The target is UPF0102 protein DRP46_12710, from a candidate division Zixibacteria bacterium.

Target sequence: MFKLPSKKPEDTRHKGRSYEQQAESYLISKGYTILERNWQASHKEIDLIAQKDDTITFVEVKGARSSKFGHPAEKVDRRKQMNLVAAAERYISENGLHGYDFQIDLITIFKGRLEHYPNAFECAD

Starting minibinder sequence: MSREERRRALRNFRRLVRELRRGSGLKYIPSASGLLRAYLEAVEAGESYEEFKARALAEIKEWLASQ

Co-folded model of the target and the binder:
């Protein structure tokens, strides 16, 4: 069937929340099912992978610690965009999701403000 | 599967997750990616929603008993 972990994941809600945890809570409050957190395959990584309605959503989370990458619209973000698209394609391949609709979103968290930018990065359809 | 069939399957996945949580008592379904893959494979194979849900719930309950 599907692979269940050897033991239950730990509950970390009593600790300070990272930007990724804040983004996760936001997405859950909006009706998303979280498929993966900090997904990694080889040198590829995706902060969050979520599902809502008829779409699979890959999410990049940027907070104070990622300010060194600059604003999402800056030219350096194009290389990150290409890497994120490649990571998404790897996830799609590994999970047999060819032909399903997907999008790549950005969530920014800065000075306690969370903003969600749907379809912030170009994806191949 | 057609694009519309794929979209319908994804819309049904959220309902599946909710019902599995209710039936198992879990706040979160572990390995949600794996559950999605298994569900979509079952849809492609023509398995009914109720048949898949029953199998998935049984597997989750067996896993819980092993903890």

Every structure and every effect on binding described here is computed rather than measured.

Would the binder swap Arg6Glu disrupt binding to the target?

Prediction: Yes, binding is severely disrupted. In the binder's first helix, Arg6 lies against target Gly99 and Tyr100. Glutamate reverses the charge and keeps only the Tyr100 contact, while binder Arg11 loses its salt bridge to target Asp54. The starting design remains the incumbent, the best so far.

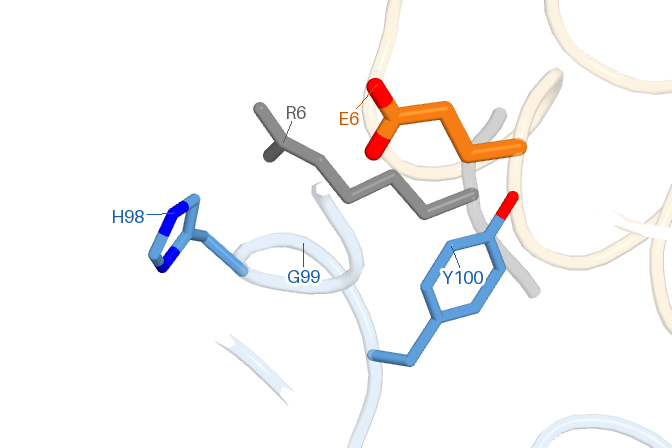
Arg6Glu beside target His98, Gly99 and Tyr100, with the old side chain gray, the new one orange and target residues blue. Each close-up shows one of several predicted models, with close polar atoms joined by dashes; the discussion ignores those that don't recur across predictions.

Does Val17His bring about stronger binding than that of the incumbent?

Prediction: No; binding roughly matches the incumbent's, so valine stays. Both side chains rest on target Thr33 from the first helix, suggesting that this spot tolerates a larger, more polar residue.

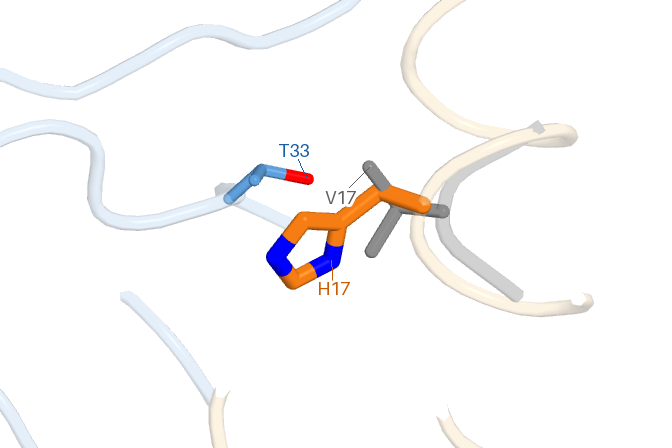
Val17His beside target Thr33.

True or false: Arg55Lys makes the design a weaker binder of the target.

Prediction: False; its binding barely shifts. Lysine, also long and positive, preserves this third-helix position's contact with target Met1. The swap is not kept.

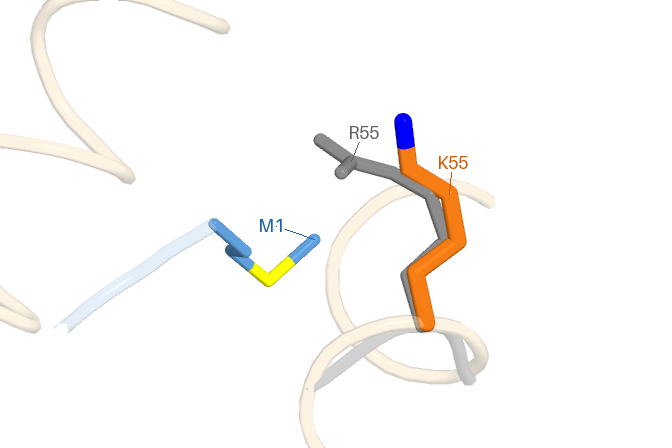
Arg55Lys beside target Met1.

Is Arg6Leu an upgrade?

Prediction: No, a large downgrade. Leucine touches target Tyr100 but not Gly99, and binder Leu10 and Leu40 lose their respective contacts with target Thr55 and Tyr100. A short hydrophobic side chain seems a poor substitute for arginine here.

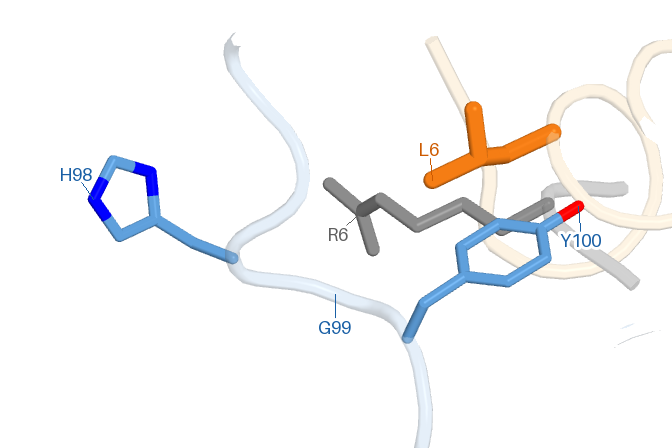
Arg6Leu with target His98, Gly99 and Tyr100.

What is the expected binding outcome of Ala32Gly relative to the incumbent?

Prediction: Likely greatly impaired. In the second helix, Ala32 sets its methyl group against target Leu35. Glycine loses that contact, and its backbone hydrogen-bonds to target Glu36. Contacts shift elsewhere too, with binder Arg11 releasing target Asp53. Lost packing and a more flexible helix may both contribute.

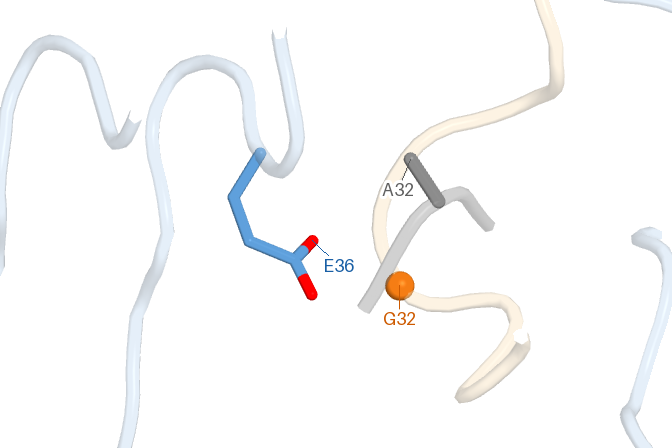
Ala32Gly near target Glu36, with the old binder laid onto the new pose.

Does the Arg6Met mutant bind the target more tightly than the incumbent?

Prediction: No; binding is far weaker. Like glutamate and leucine, methionine keeps target Tyr100 and loses Gly99. Together, these mutants suggest that position 6 needs arginine's reach, its positive charge or both.

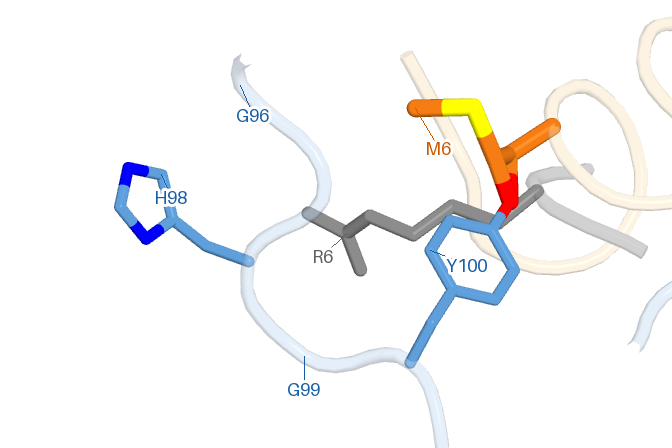
Arg6Met with target Gly96, His98, Gly99 and Tyr100.

Would Arg37Gln disrupt binding to the target?

Prediction: Yes, binding suffers. Binder Arg37, in the second helix, only grazes target Glu94 and Asn95, and glutamine grazes just Asn95. The cost may arise partly elsewhere: binder Arg7 loses its salt bridge to target Asp101, and binder Leu10 its backbone hydrogen bond to target Gln51.

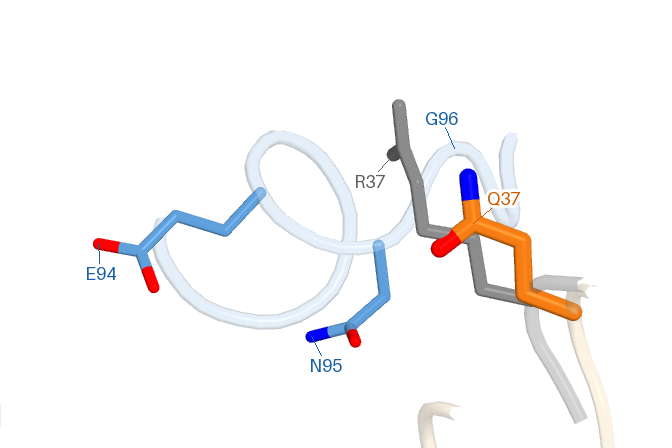
Arg37Gln near target Glu94, Asn95 and Gly96.

Does Ala38Glu bring about stronger binding than that of the incumbent?

Prediction: No, binding weakens. Ala38, in the second helix, touches target Met1. Glutamate contacts both Met1 and Phe2 and hydrogen-bonds to their backbone, but binder Phe52 loses touch with Met1. The new bonds may not repay putting a charge among hydrophobic side chains.

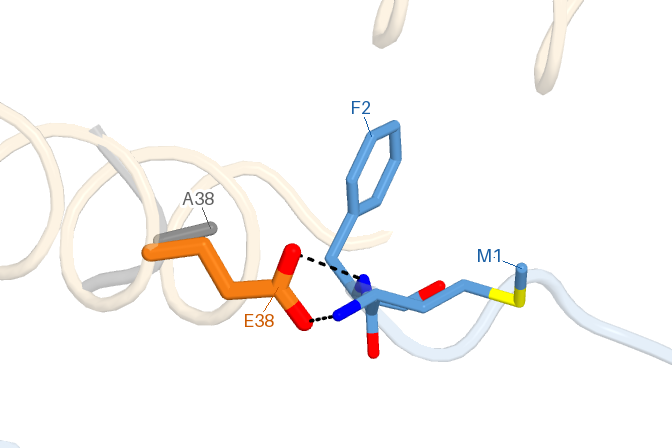
Ala38Glu beside target Met1 and Phe2.

True or false: Arg7Asn makes the design a weaker binder of the target.

Prediction: False; binding hardly moves, and the incumbent stays. Arg7, in the first helix, forms salt bridges with target Asp54 and Asp101. Asparagine gives these up but still lies against Asp54 and hydrogen-bonds to it, which may compensate.

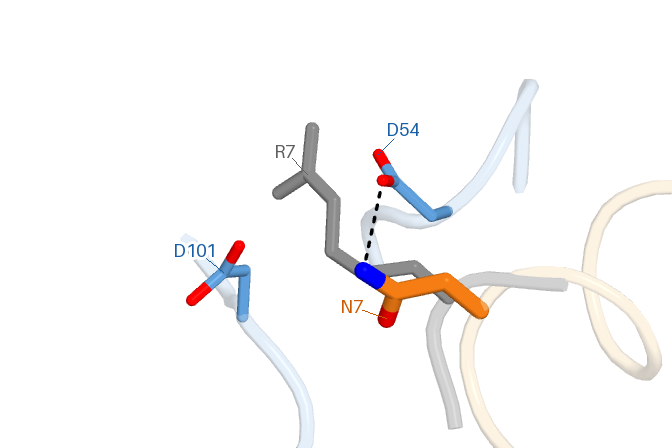
Arg7Asn with target Asp54 and Asp101.

Is Glu44Leu an upgrade?

Prediction: No, a downgrade. Glu44, in the second helix, brushes target Tyr100, whereas leucine finds no lasting partner. Binder Arg11 also loses its salt bridge to target Asp54. This edge of the interface may suit a polar residue better.

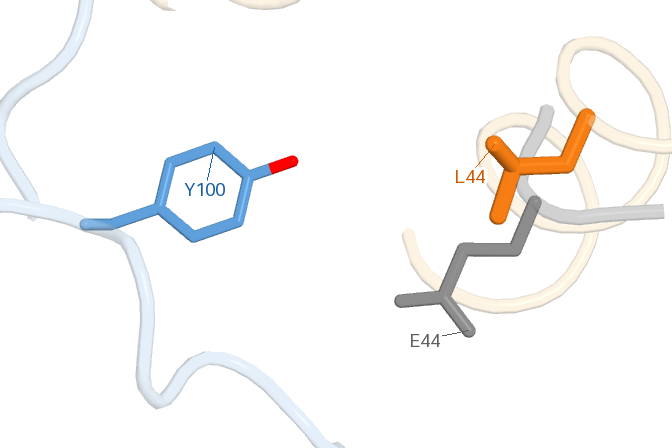
Glu44Leu near target Tyr100.

How is Ala32Pro expected to affect binding relative to the incumbent?

Prediction: Binding is likely improved, and this mutant becomes the incumbent. Alanine touches only target Leu35, while proline also reaches Ile34, and binder Glu44 gains a hydrogen bond to target Tyr100. Proline often suits the start of a helix, and it may supply the nonpolar surface and rigidity that glycine lacks.

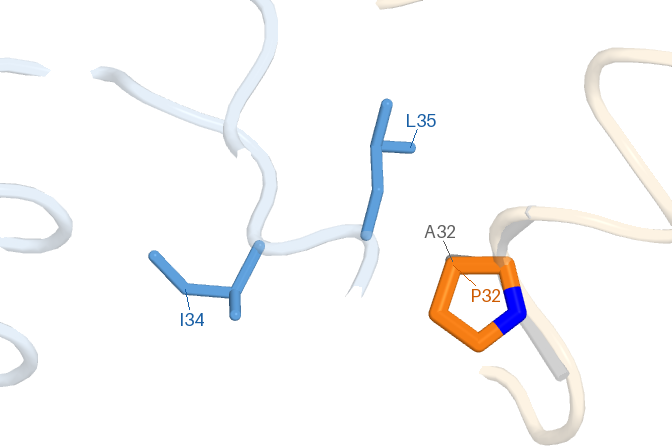
Ala32Pro beside target Ile34 and Leu35.

With Pro32 in place, does the Arg37Gln mutant bind more tightly than the incumbent?

Prediction: No; binding is again weaker. Arginine and glutamine both rest against target Asn95, so the contacts do not explain the loss.

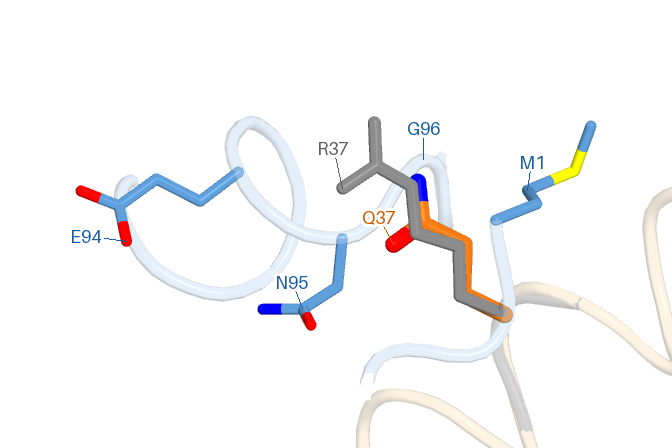
Arg37Gln with target Met1, Glu94, Asn95 and Gly96.

Would Arg37Met disrupt binding to the target?

Prediction: Yes, binding is impaired. Methionine keeps target Asn95 and adds Leu97, but binder Phe13 and Pro32 come away from target Leu35, and binder Ser33 trades its hydrogen bond with that residue for simple contact. Since glutamine and methionine are both neutral, arginine's charge may matter, perhaps through nearby target Glu94.

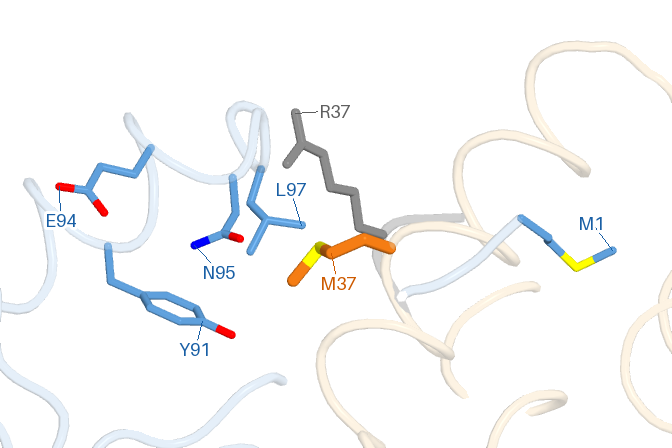
Arg37Met with target Tyr91, Glu94, Asn95 and Leu97.

Does Arg3Asn bring about stronger binding than that of the incumbent?

Prediction: No, binding weakens. Arg3, early in the first helix, forms a salt bridge with target Asp101, while the short, neutral asparagine merely skims target Gly99. The missing charge pair is a plausible cause, though binder Arg7 also loses its salt bridge to target Asp54, and binder Glu44 its hydrogen bond to target Tyr100.

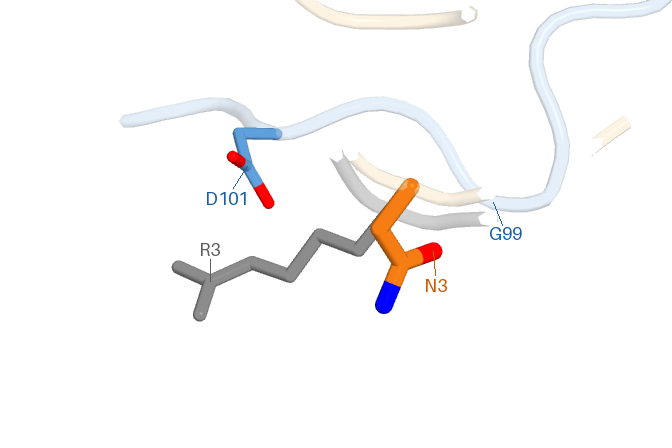
Arg3Asn near target Gly99 and Asp101.

True or false: Pro30Ile makes the design a weaker binder of the target.

Prediction: True, it becomes weaker. Pro30, in the loop before the second helix, sits against target Leu4 and Pro5. Isoleucine keeps both and adds target Pro9, so the contacts offer no clear explanation. Proline may help hold the loop's shape.

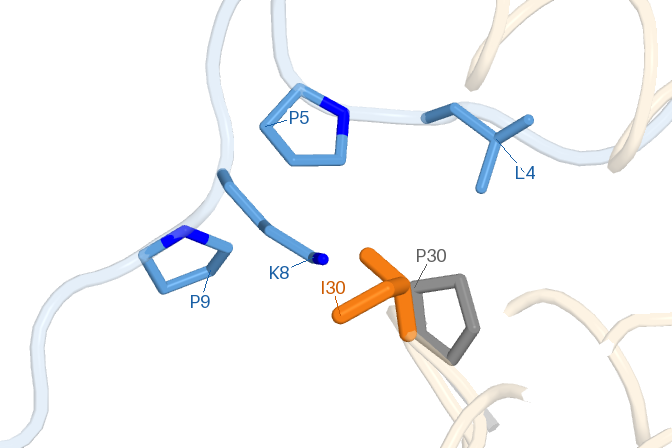
Pro30Ile with target Leu4, Pro5, Lys8 and Pro9.

Is Arg11His an upgrade?

Prediction: No, a downgrade. Histidine preserves this first-helix position's backbone hydrogen bond and packing with target Asp53 but loses arginine's salt bridge and packing with Asp54, probably because it is shorter and mostly uncharged. The hydrogen bond from binder Glu44 to target Tyr100 also disappears.

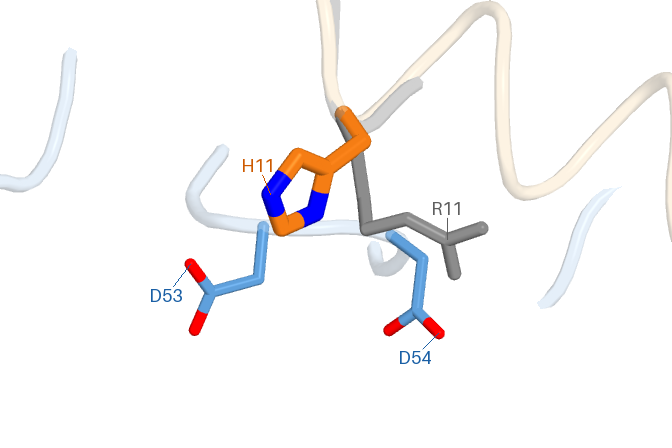
Arg11His beside target Asp53 and Asp54.

What is the expected binding outcome of Tyr28Glu relative to the incumbent?

Prediction: Likely improved, so the swap joins Ala32Pro in a new incumbent. In the binder's loop, Tyr28 has no consistent target contact. Glutamate forms a salt bridge with the target's Arg37, which appears to outweigh the like charge of nearby target Glu24. Binder Gln67 also gains contact with target Lys7.

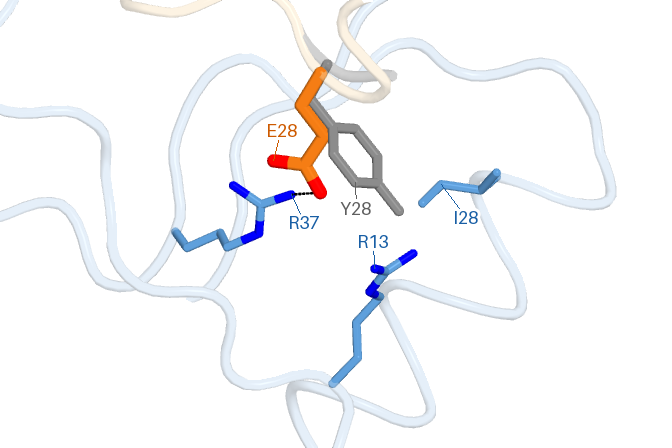
Tyr28Glu with target Arg13, Ile28 and Arg37.

Does the Glu59Ala mutant bind the target more tightly than the incumbent?

Prediction: No, binding is essentially unchanged, and the swap is dropped. The incumbent's Glu59, in the third helix, lightly touches target Met1, Phe2 and Leu4, while alanine settles against Met1. The acidic group seems to add little.

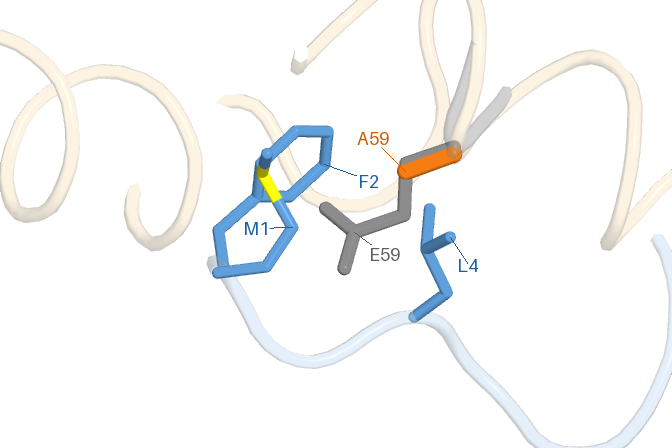
Glu59Ala near target Met1, Phe2 and Leu4.

Would Arg3Lys disrupt binding to the target?

Prediction: No, binding looks undisturbed, and the incumbent stands. Lysine keeps the salt bridge to target Asp101 and adds a hydrogen bond to the backbone of target Gly99, although binder Arg7 loses its salt bridge to target Asp54. Set beside Arg3Asn, this suggests that a long, positive side chain is what counts here.

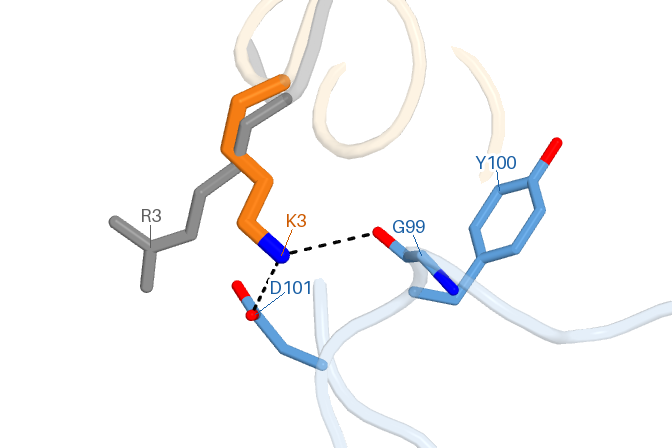
Arg3Lys with target Gly99, Tyr100 and Asp101.

The best design overall carries Ala32Pro and Tyr28Glu. It is predicted to bind far better than the starting design, and its interface is modelled with confidence.

Final sequence: MSREERRRALRNFRRLVRELRRGSGLKEIPSPSGLLRAYLEAVEAGESYEEFKARALAEIKEWLASQ

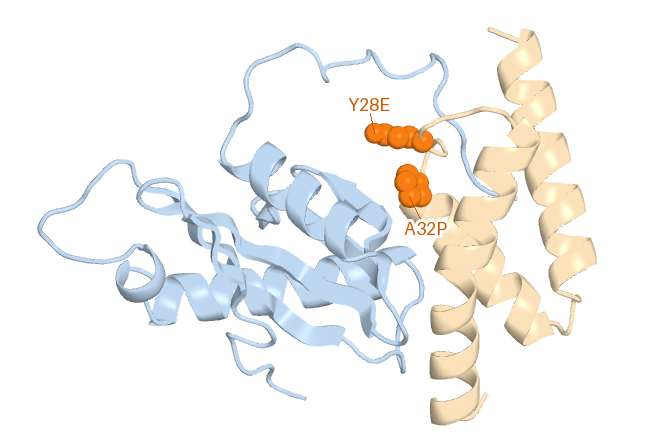
The final complex, with the target pale blue, the binder pale orange and the Tyr28Glu and Ala32Pro side chains as orange spheres.

The predictions favor a binder whose first helix offers long, positive side chains: arginine or lysine at position 3 for target Asp101, Arg11 for target Asp54, and above all Arg6 against target Gly99 and Tyr100. They also favor glutamate at 28 facing target Arg37, proline at 30 against target Leu4 and Pro5, and proline at 32 against target Leu35. Binder Arg37, Ala38 and Glu44 fare better than their tested replacements, while positions 7, 17, 55 and 59 each tolerate the swap tried.

Other modelled contacts are untested. Binder Leu10, Phe13, Leu36 and Leu40 cover a surface that includes target Leu35, Ile56 and Tyr100, and binder Ser33 hydrogen-bonds to target Glu36 and Tyr91. Binder Leu35, Phe52, Ile60 and Trp63 give the target's N-terminal segment a hydrophobic surface to lie on.

The predictions argue against removing the positive charge at binder positions 3, 6, 11 or 37, and against isoleucine at 30, glycine at 32, glutamate at 38 or leucine at 44. A side chain that touches more of the target does not necessarily improve predicted binding.